# Changing a minibinder against a Nocardioides ester cyclase

Target, an ester cyclase from Nocardioides: MAQSCDAAGRPSLLAWRDIPTFTKEGIMTDTREAFDGLTQAFNKHDRPAIADGYSQQVIVSSPDGTFEGREAATAYVDDFLDAFPDLTVNVWSKITSGDLVCDEWTLTGTNTGPLSLPDGSTLPATGKRVEVRGCDIAVMEDGHVISHRMYFDNADLFRQLGMAS

Starting minibinder: SKPDYVLELTSPSGSKVRIEGTPVTSEQVTIILKNYKAALKAALAAGATKGEFEKNVDEDKLTPEQQKLLDEVEDLVEKIKSN

Modelled complex:
Amino acid sequence: MAQSCDAAGRPSLLAWRDIPTFTKEGIMTDTREAFDGLTQAFNKHDRPAIADGYSQQVIVSSPDGTFEGREAATAYVDDFLDAFPDLTVNVWSKITSGDLVCDEWTLTGTNTGPLSLPDGSTLPATGKRVEVRGCDIAVMEDGHVISHRMYFDNADLFRQLGMAS
Amino acid sequence: SKPDYVLELTSPSGSKVRIEGTPVTSEQVTIILKNYKAALKAALAAGATKGEFEKNVDEDKLTPEQQKLLDEVEDLVEKIKSN
């Protein structure tokens, strides 16, 4: 384990000590910086960092279902990274207030990896490029996402992949 | 790096809302500025006295409509500050 965890399973506070202001409330309640870190980890395809961005008790909700806990949430995100090895999200508008984040994004990628389907099967890559708009509503707690609601048009995504007519 | 547009509004009770925009299309610029205008009008009507707006953009690239919206946003911010 590269860093120790407290009793709640969170990373140690050592990383927090490197922040120069020492305004603990600003760091612990700066929802913008914490959520930006998750977005950056997603765009770097940094799977350990994505997992660390989620609470152990996170609930993710999307058009594909509800995913409870860090492991299920991370597996869901990993399915997108697997299907689209060049996947990028552009968050072009973001609203923060207290522990709440709402953002608007455009997600782009080329389907060159296997597609995971809800029934547990996989399909070969289609080679199709996608561009999907969406938004998130997220709740932060102690620098981690505890609730992450994703809204995007799944029918549009599958149509772009050539799978809906 | 810095967002292209930042609006921060503080309610009379001290609650803060921060809205950041980093558009990549002209349509998104227009949407952001219209939303900032709407948010500022609502804040002014609610009695806000603290508002900050930051821009990190090349204004020469804005359409005339976008420049007008930007000017209106800046005017509303000044009204809030003078409230």

All structures and outcomes described here are model predictions, and none comes from an experiment.

## E20K

The binder's E20, on its second strand, forms a salt bridge with target R32, lies near the similarly charged target D36, and makes backbone hydrogen bonding with target K94. With lysine here, predicted binding is weaker.

K20 keeps the backbone bond but loses the salt bridge. Attraction to R32 apparently matters more than relief from repulsion by D36. The starting sequence remains the working design.

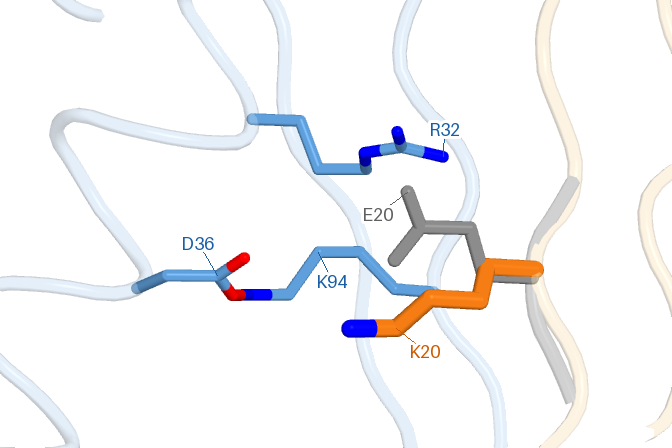
E20K beside target R32, D36 and K94, with the old side chain in gray, the new one in orange and target residues in blue. Here and below, any dashes link polar atoms that lie close in one sampled model; the text counts only contacts that most of the models share.

## E20R + P23K

This mutant replaces the salt-bridging E20 with arginine and loop residue P23, which only grazes target W92, with lysine. It is predicted to bind far more weakly.

The model cannot place it reliably. Arginine would face target R32 with a like charge, and losing proline may loosen the loop, but their effects cannot be separated.

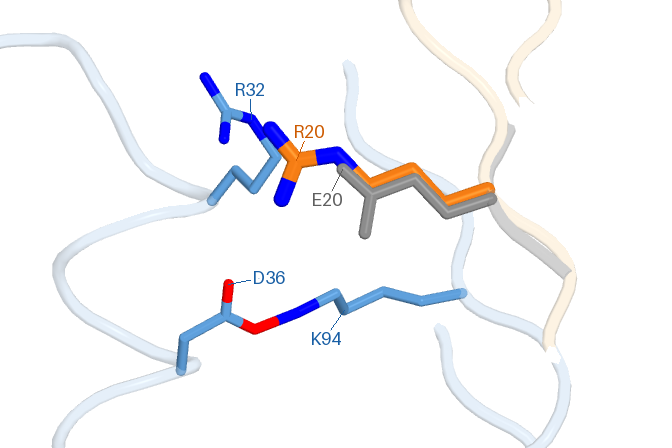
E20R near target R32, D36 and K94, with the mutant laid onto the earlier design's pose.

## P23V + Q28M

P23 sits at the edge of target W92, while Q28, on the binder's first helix, rests against that tryptophan. The predicted effect of changing both is strongly negative.

No dependable binding position emerges. Proline's rigidity or glutamine's fit may matter, but there are no trustworthy contacts to decide between them.

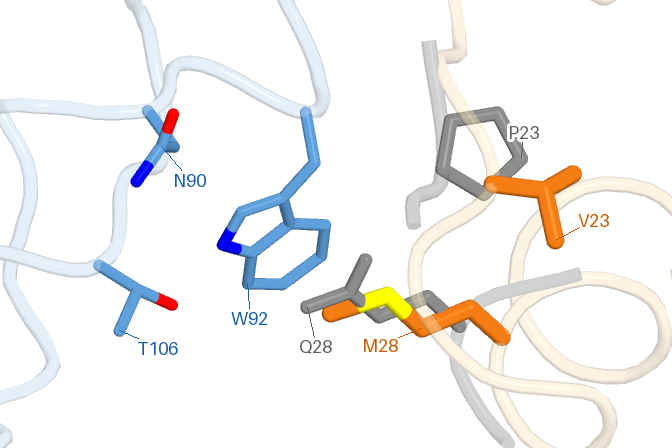
Q28M and P23V with target N90, W92 and T106.

## E20G + I31M

Here the binder gives up E20, the partner of target R32, and I31, a first-helix residue lying against target W92. This mutant comes out far behind in the prediction.

Its placement is uncertain. Glycine cannot form a salt bridge and tends to destabilize strands, while flexible methionine may fit W92 less snugly than isoleucine. Either could contribute.

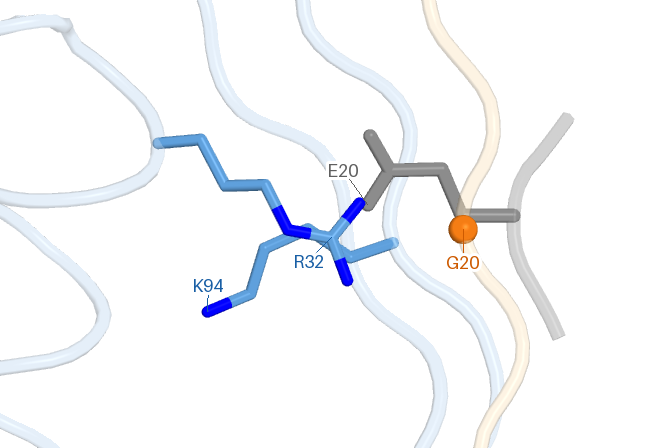
E20G with target R32 and K94.

## R18E + E20Y

The binder's R18 leans on target R32 despite their shared positive charge, and its backbone bonds to target T96. It changes together with the salt-bridging E20, and predicted binding is reduced.

Both backbone bonds survive, and Y20 lies against target R32 and K94. E18, however, neither packs with R32 nor forms a salt bridge to it. Moving the negative charge along the strand does not seem to replace what E20 supplied.

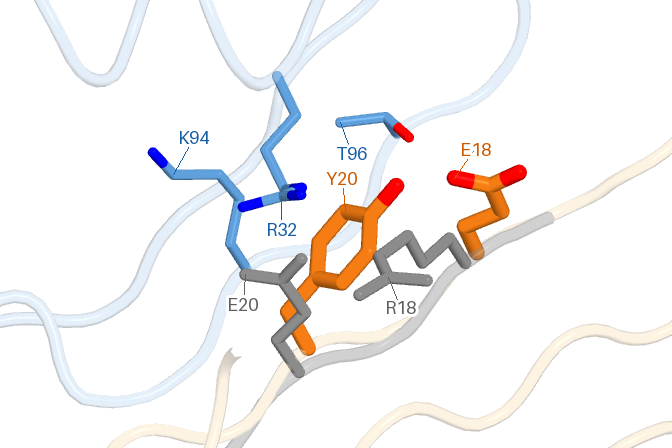
E20Y and R18E with target R32, K94 and T96.

## V24N + Q28Y

In the binder, loop residue V24 contacts target N90, and Q28 contacts target W92. With asparagine and tyrosine in their places, the predicted effect is negative.

N24 hydrogen-bonds to N90, and Y28 still touches W92, so the contacts do not explain the loss. One possibility is that the new bond gains little, since exposed polar groups already bond to water.

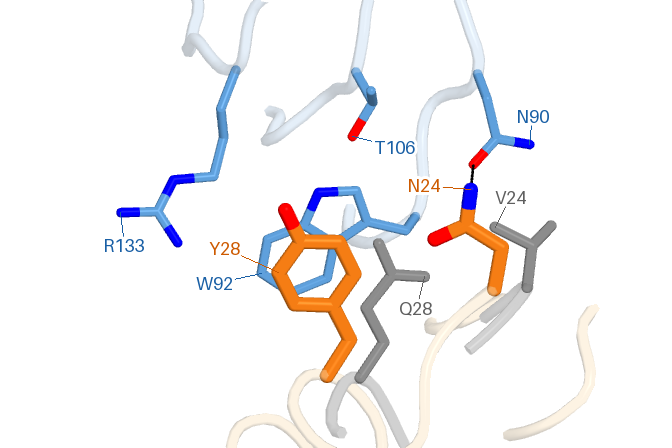
Q28Y and V24N with target N90, W92, T106 and R133.

## Q28V + I32M

Q28 and I32 both reach from the binder's first helix to target W92. Changing the pair gives weaker predicted binding.

The model is unsure where this mutant sits. Valine is shorter than glutamine and less suited to helices, and methionine is shaped differently from isoleucine, so the surface that receives W92 may be disturbed.

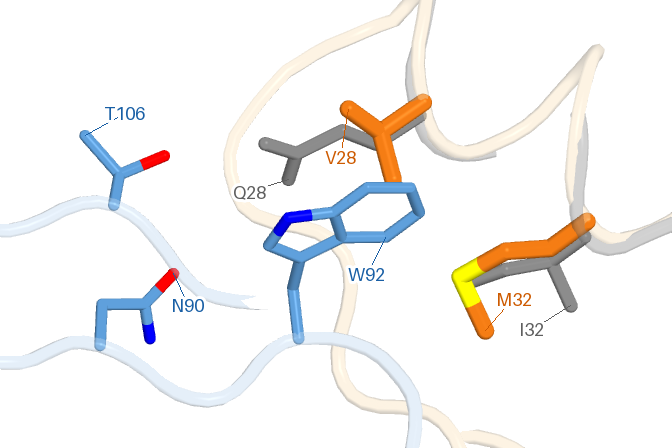
Q28V and I32M near target N90, W92 and T106, with the mutant laid onto the earlier design's pose.

## R18W

The binder's R18 holds its positive charge close to target R32 while bonding through its backbone to target T96. With tryptophan here, the binder is predicted to bind more tightly.

W18 keeps the backbone bond and lies against R32 without the repulsion. A broad aromatic ring is a good partner for arginine, which probably helps. The binder's E20 also gains a salt bridge with target K94. R18W joins the working design.

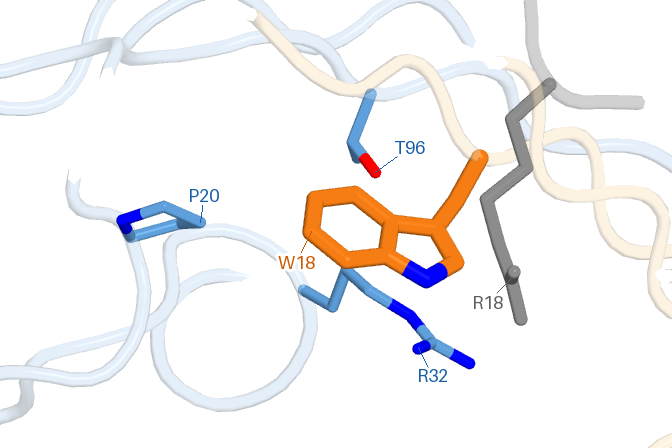
R18W with target P20, R32 and T96.

## V17N + E20W

V17, on the binder's second strand, lightly touches target I95, T96 and S97, and E20 now pairs with both target R32 and K94. Once both are replaced, predicted binding is much weaker.

The mutant has no reliable placement. Tryptophan cannot supply E20's charge, and asparagine favors strands less than valine does, so both changes are suspects.

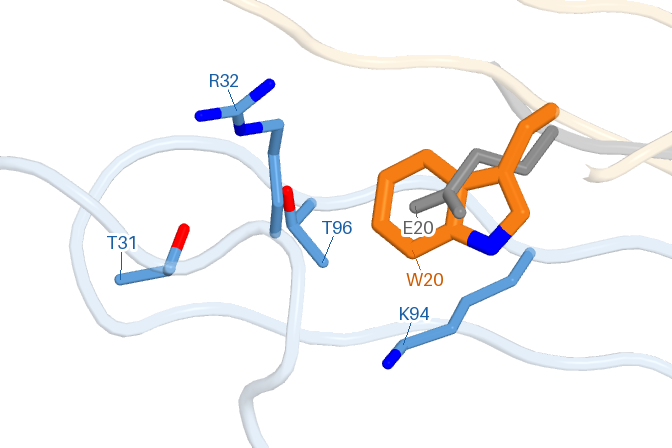
E20W with target T31, R32, K94 and T96.

## E20Y + P23V

These changes remove E20's charge from between target R32 and K94, and the proline that brushes target W92. The mutant falls far behind the working design in the prediction.

The model settles on no convincing arrangement. Each change has already appeared in a losing pair, so the blame cannot be assigned to either alone.

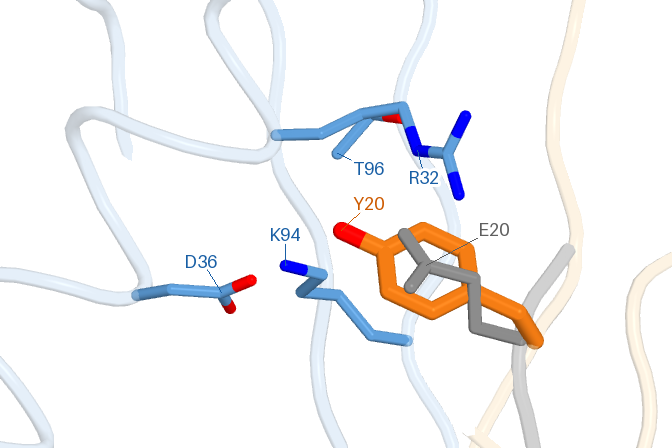
E20Y near target R32, D36, K94 and T96, with the mutant laid onto the earlier design's pose.

## W18R + A39G

W18 rests against target R32, while A39, in the binder's first helix, has no lasting target contact. The predicted effect of this pair is negative.

R18 again brings like charges together, and the salt bridge between binder E20 and target K94 disappears. This mirrors the R18W result, although G39, also out of contact, could add a cost by weakening the helix.

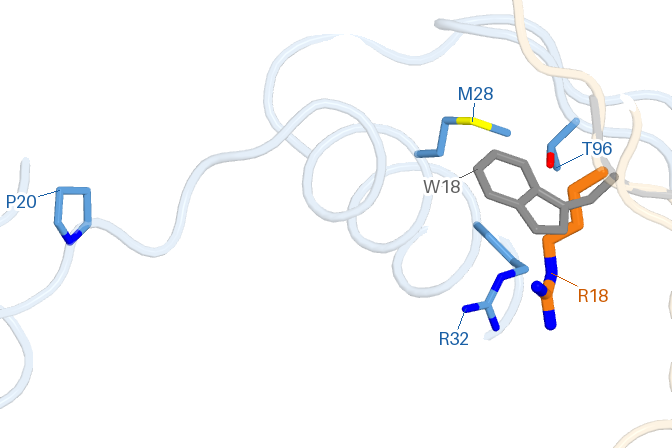
W18R with target P20, M28, R32 and T96.

## V17P

The binder's V17 makes only light contact with target I95, T96 and S97. With proline here, predicted binding is sharply reduced.

The complex can no longer be modelled with confidence. Proline lacks a backbone NH and fits poorly within strands, so it likely distorts the stretch where binder K16 and W18 bond to target S97 and T96.

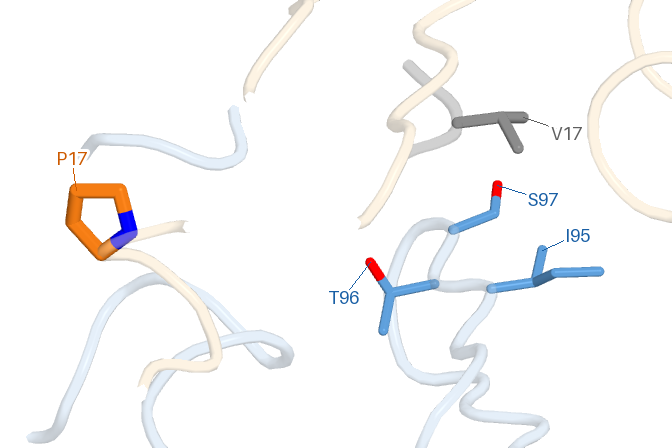
V17P near target I95, T96 and S97, with the mutant laid onto the earlier design's pose.

## E52A + E74Y

Neither E52, on the binder's third strand, nor E74, on its second helix, touches the target consistently. The double mutant comes out ahead in the prediction.

A52 and Y74 also lack steady contact, leaving the gain unexplained by the interface. An effect on the binder's fold or overall charge is possible, and neither change can be credited alone. Both enter the working design.

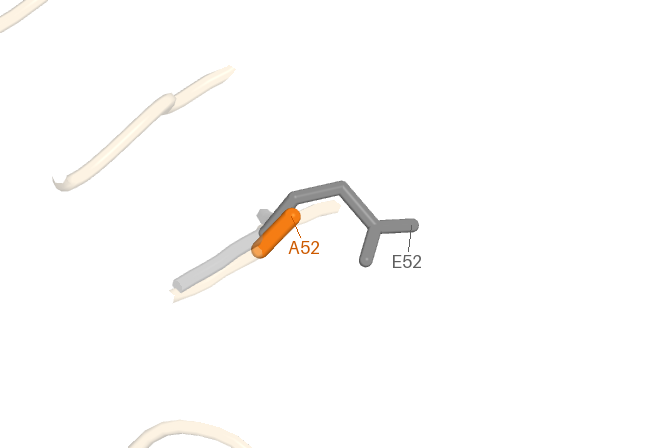
E52A, with no target residue close enough to be drawn.

## T22N

Loop residue T22 of the binder hydrogen-bonds to target W92, backbone to backbone. With asparagine, predicted binding is essentially unchanged.

The binder shifts position, but N22 keeps the bond, as suits a contact that needs no particular side chain. The working design keeps T22.

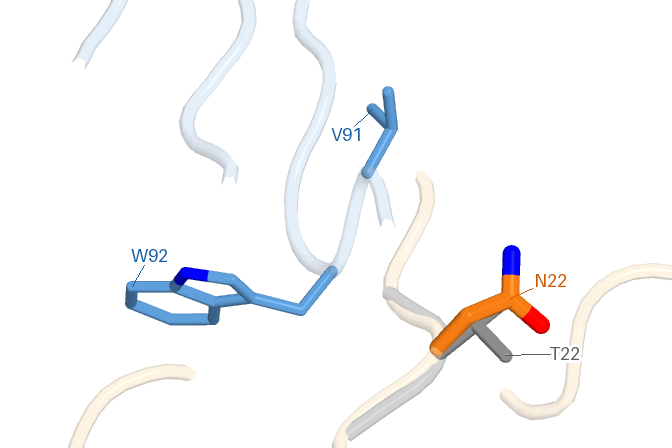
T22N with target V91 and W92, with the old binder laid onto the new pose.

## V6W + E20A

V6, on the binder's first strand, just reaches target R32, while E20 forms salt bridges with target R32 and K94. This mutant is predicted to bind much more weakly.

The binder moves, W6 meets target W16 and I19, and binder T22 gains a hydrogen bond to the backbone of target V91. A20 retains only the backbone bond to K94. The new contacts apparently cannot offset the lost salt bridges, though the bulky tryptophan may itself be harmful.

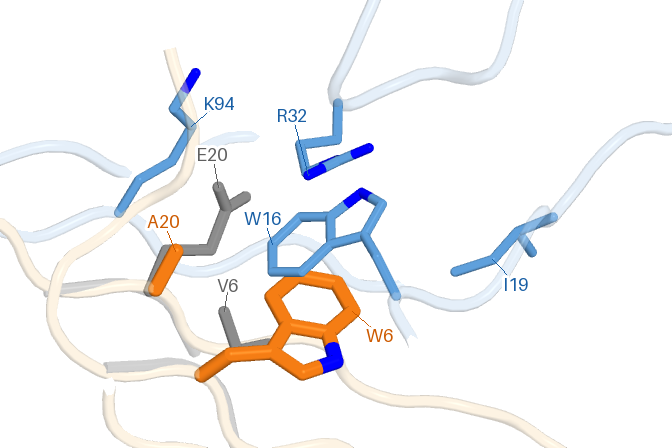
E20A and V6W with target W16, I19, R32 and K94, with the old binder laid onto the new pose.

## V24T

In the working design, V24 only skims target N90. Threonine is similar in shape but more polar, and its predicted effect is negative.

The binder shifts, and T24 touches N90 just as lightly. The contacts offer little explanation, but together with the V24N mutant this suggests a preference for a nonpolar residue here.

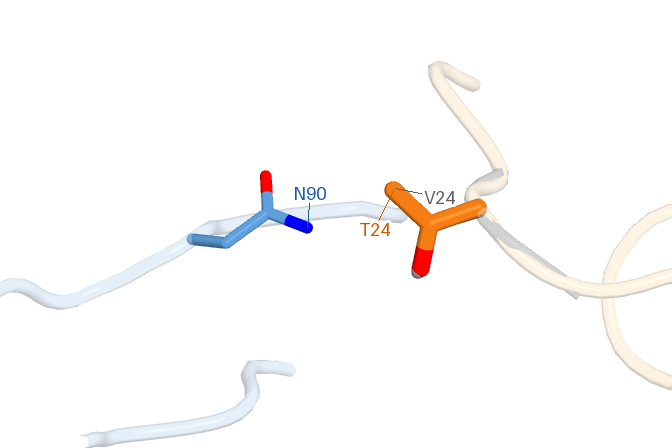
V24T with target N90, with the old binder laid onto the new pose.

## I19F + T22N

I19, on the binder's second strand, sits against target I95, and T22 bonds to the backbone of target W92. With both changed, predicted binding is improved.

F19 and N22 keep those contacts. Since T22N alone made little difference, phenylalanine is the likelier source of the gain, perhaps by covering the hydrophobic I95 more fully. Both changes are carried into the working design.

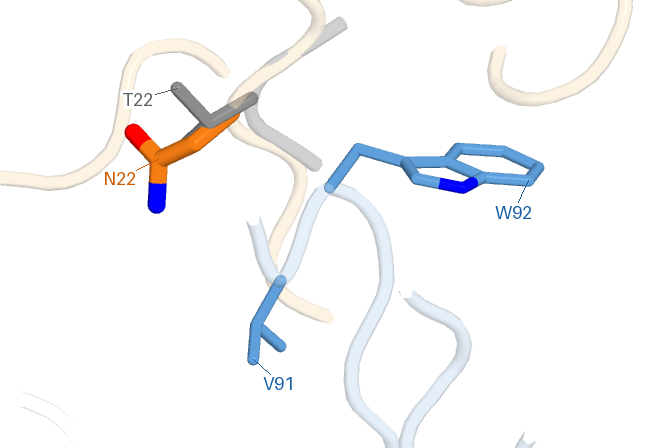
T22N with target V91 and W92.

## F19H

The binder's F19 presents a nonpolar ring to target I95. When histidine takes its place, predicted binding is weaker.

H19 still contacts I95, but its smaller, more polar ring is probably a poorer match for a hydrocarbon side chain. F19 stays.

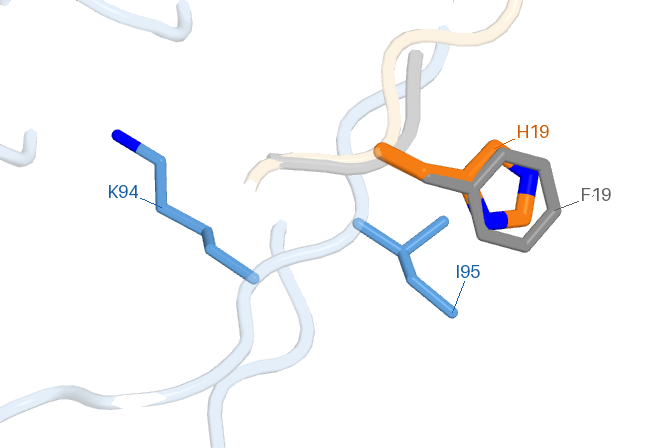
F19H with target K94 and I95.

## The resulting design and the target's preferences

The best design carries R18W + I19F + T22N + E52A + E74Y. It has a confidently modelled interface and is predicted to bind far more tightly than the starting minibinder.

Final sequence: SKPDYVLELTSPSGSKVWFEGNPVTSEQVTIILKNYKAALKAALAAGATKGAFEKNVDEDKLTPEQQKLLDEVYDLVEKIKSN

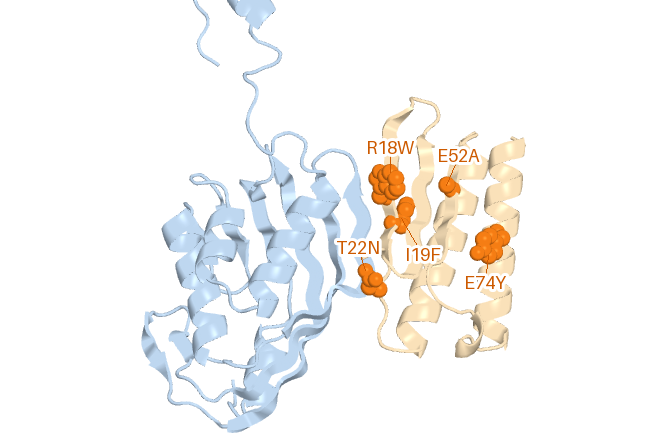
The whole final complex, with the target in pale blue, the binder in pale orange and side chains that differ from the start as orange spheres.

The predictions favor a binder strand running along the target strand from W92 to S97, held by backbone hydrogen bonds at binder positions 16, 18, 20 and 22. Along it, they favor valine at 17, tryptophan at 18 against target R32, and a large nonpolar ring at 19 against target I95. Position 20 is best left as glutamate, pairing with target R32 and K94: every mutant that replaces it falls behind, although only E20K tests it alone. Position 22 accepts threonine or asparagine.

Beyond the strand, the predictions favor keeping the binder's Q28, I31 and I32 around target W92, and P23 and V24 in the loop, though most of this evidence comes from paired changes. A52 and Y74 are favored together for reasons the contacts do not reveal. The changes to avoid, as modelled, are positive charge facing target R32, proline at binder position 17, and more polar side chains at 19 or 24.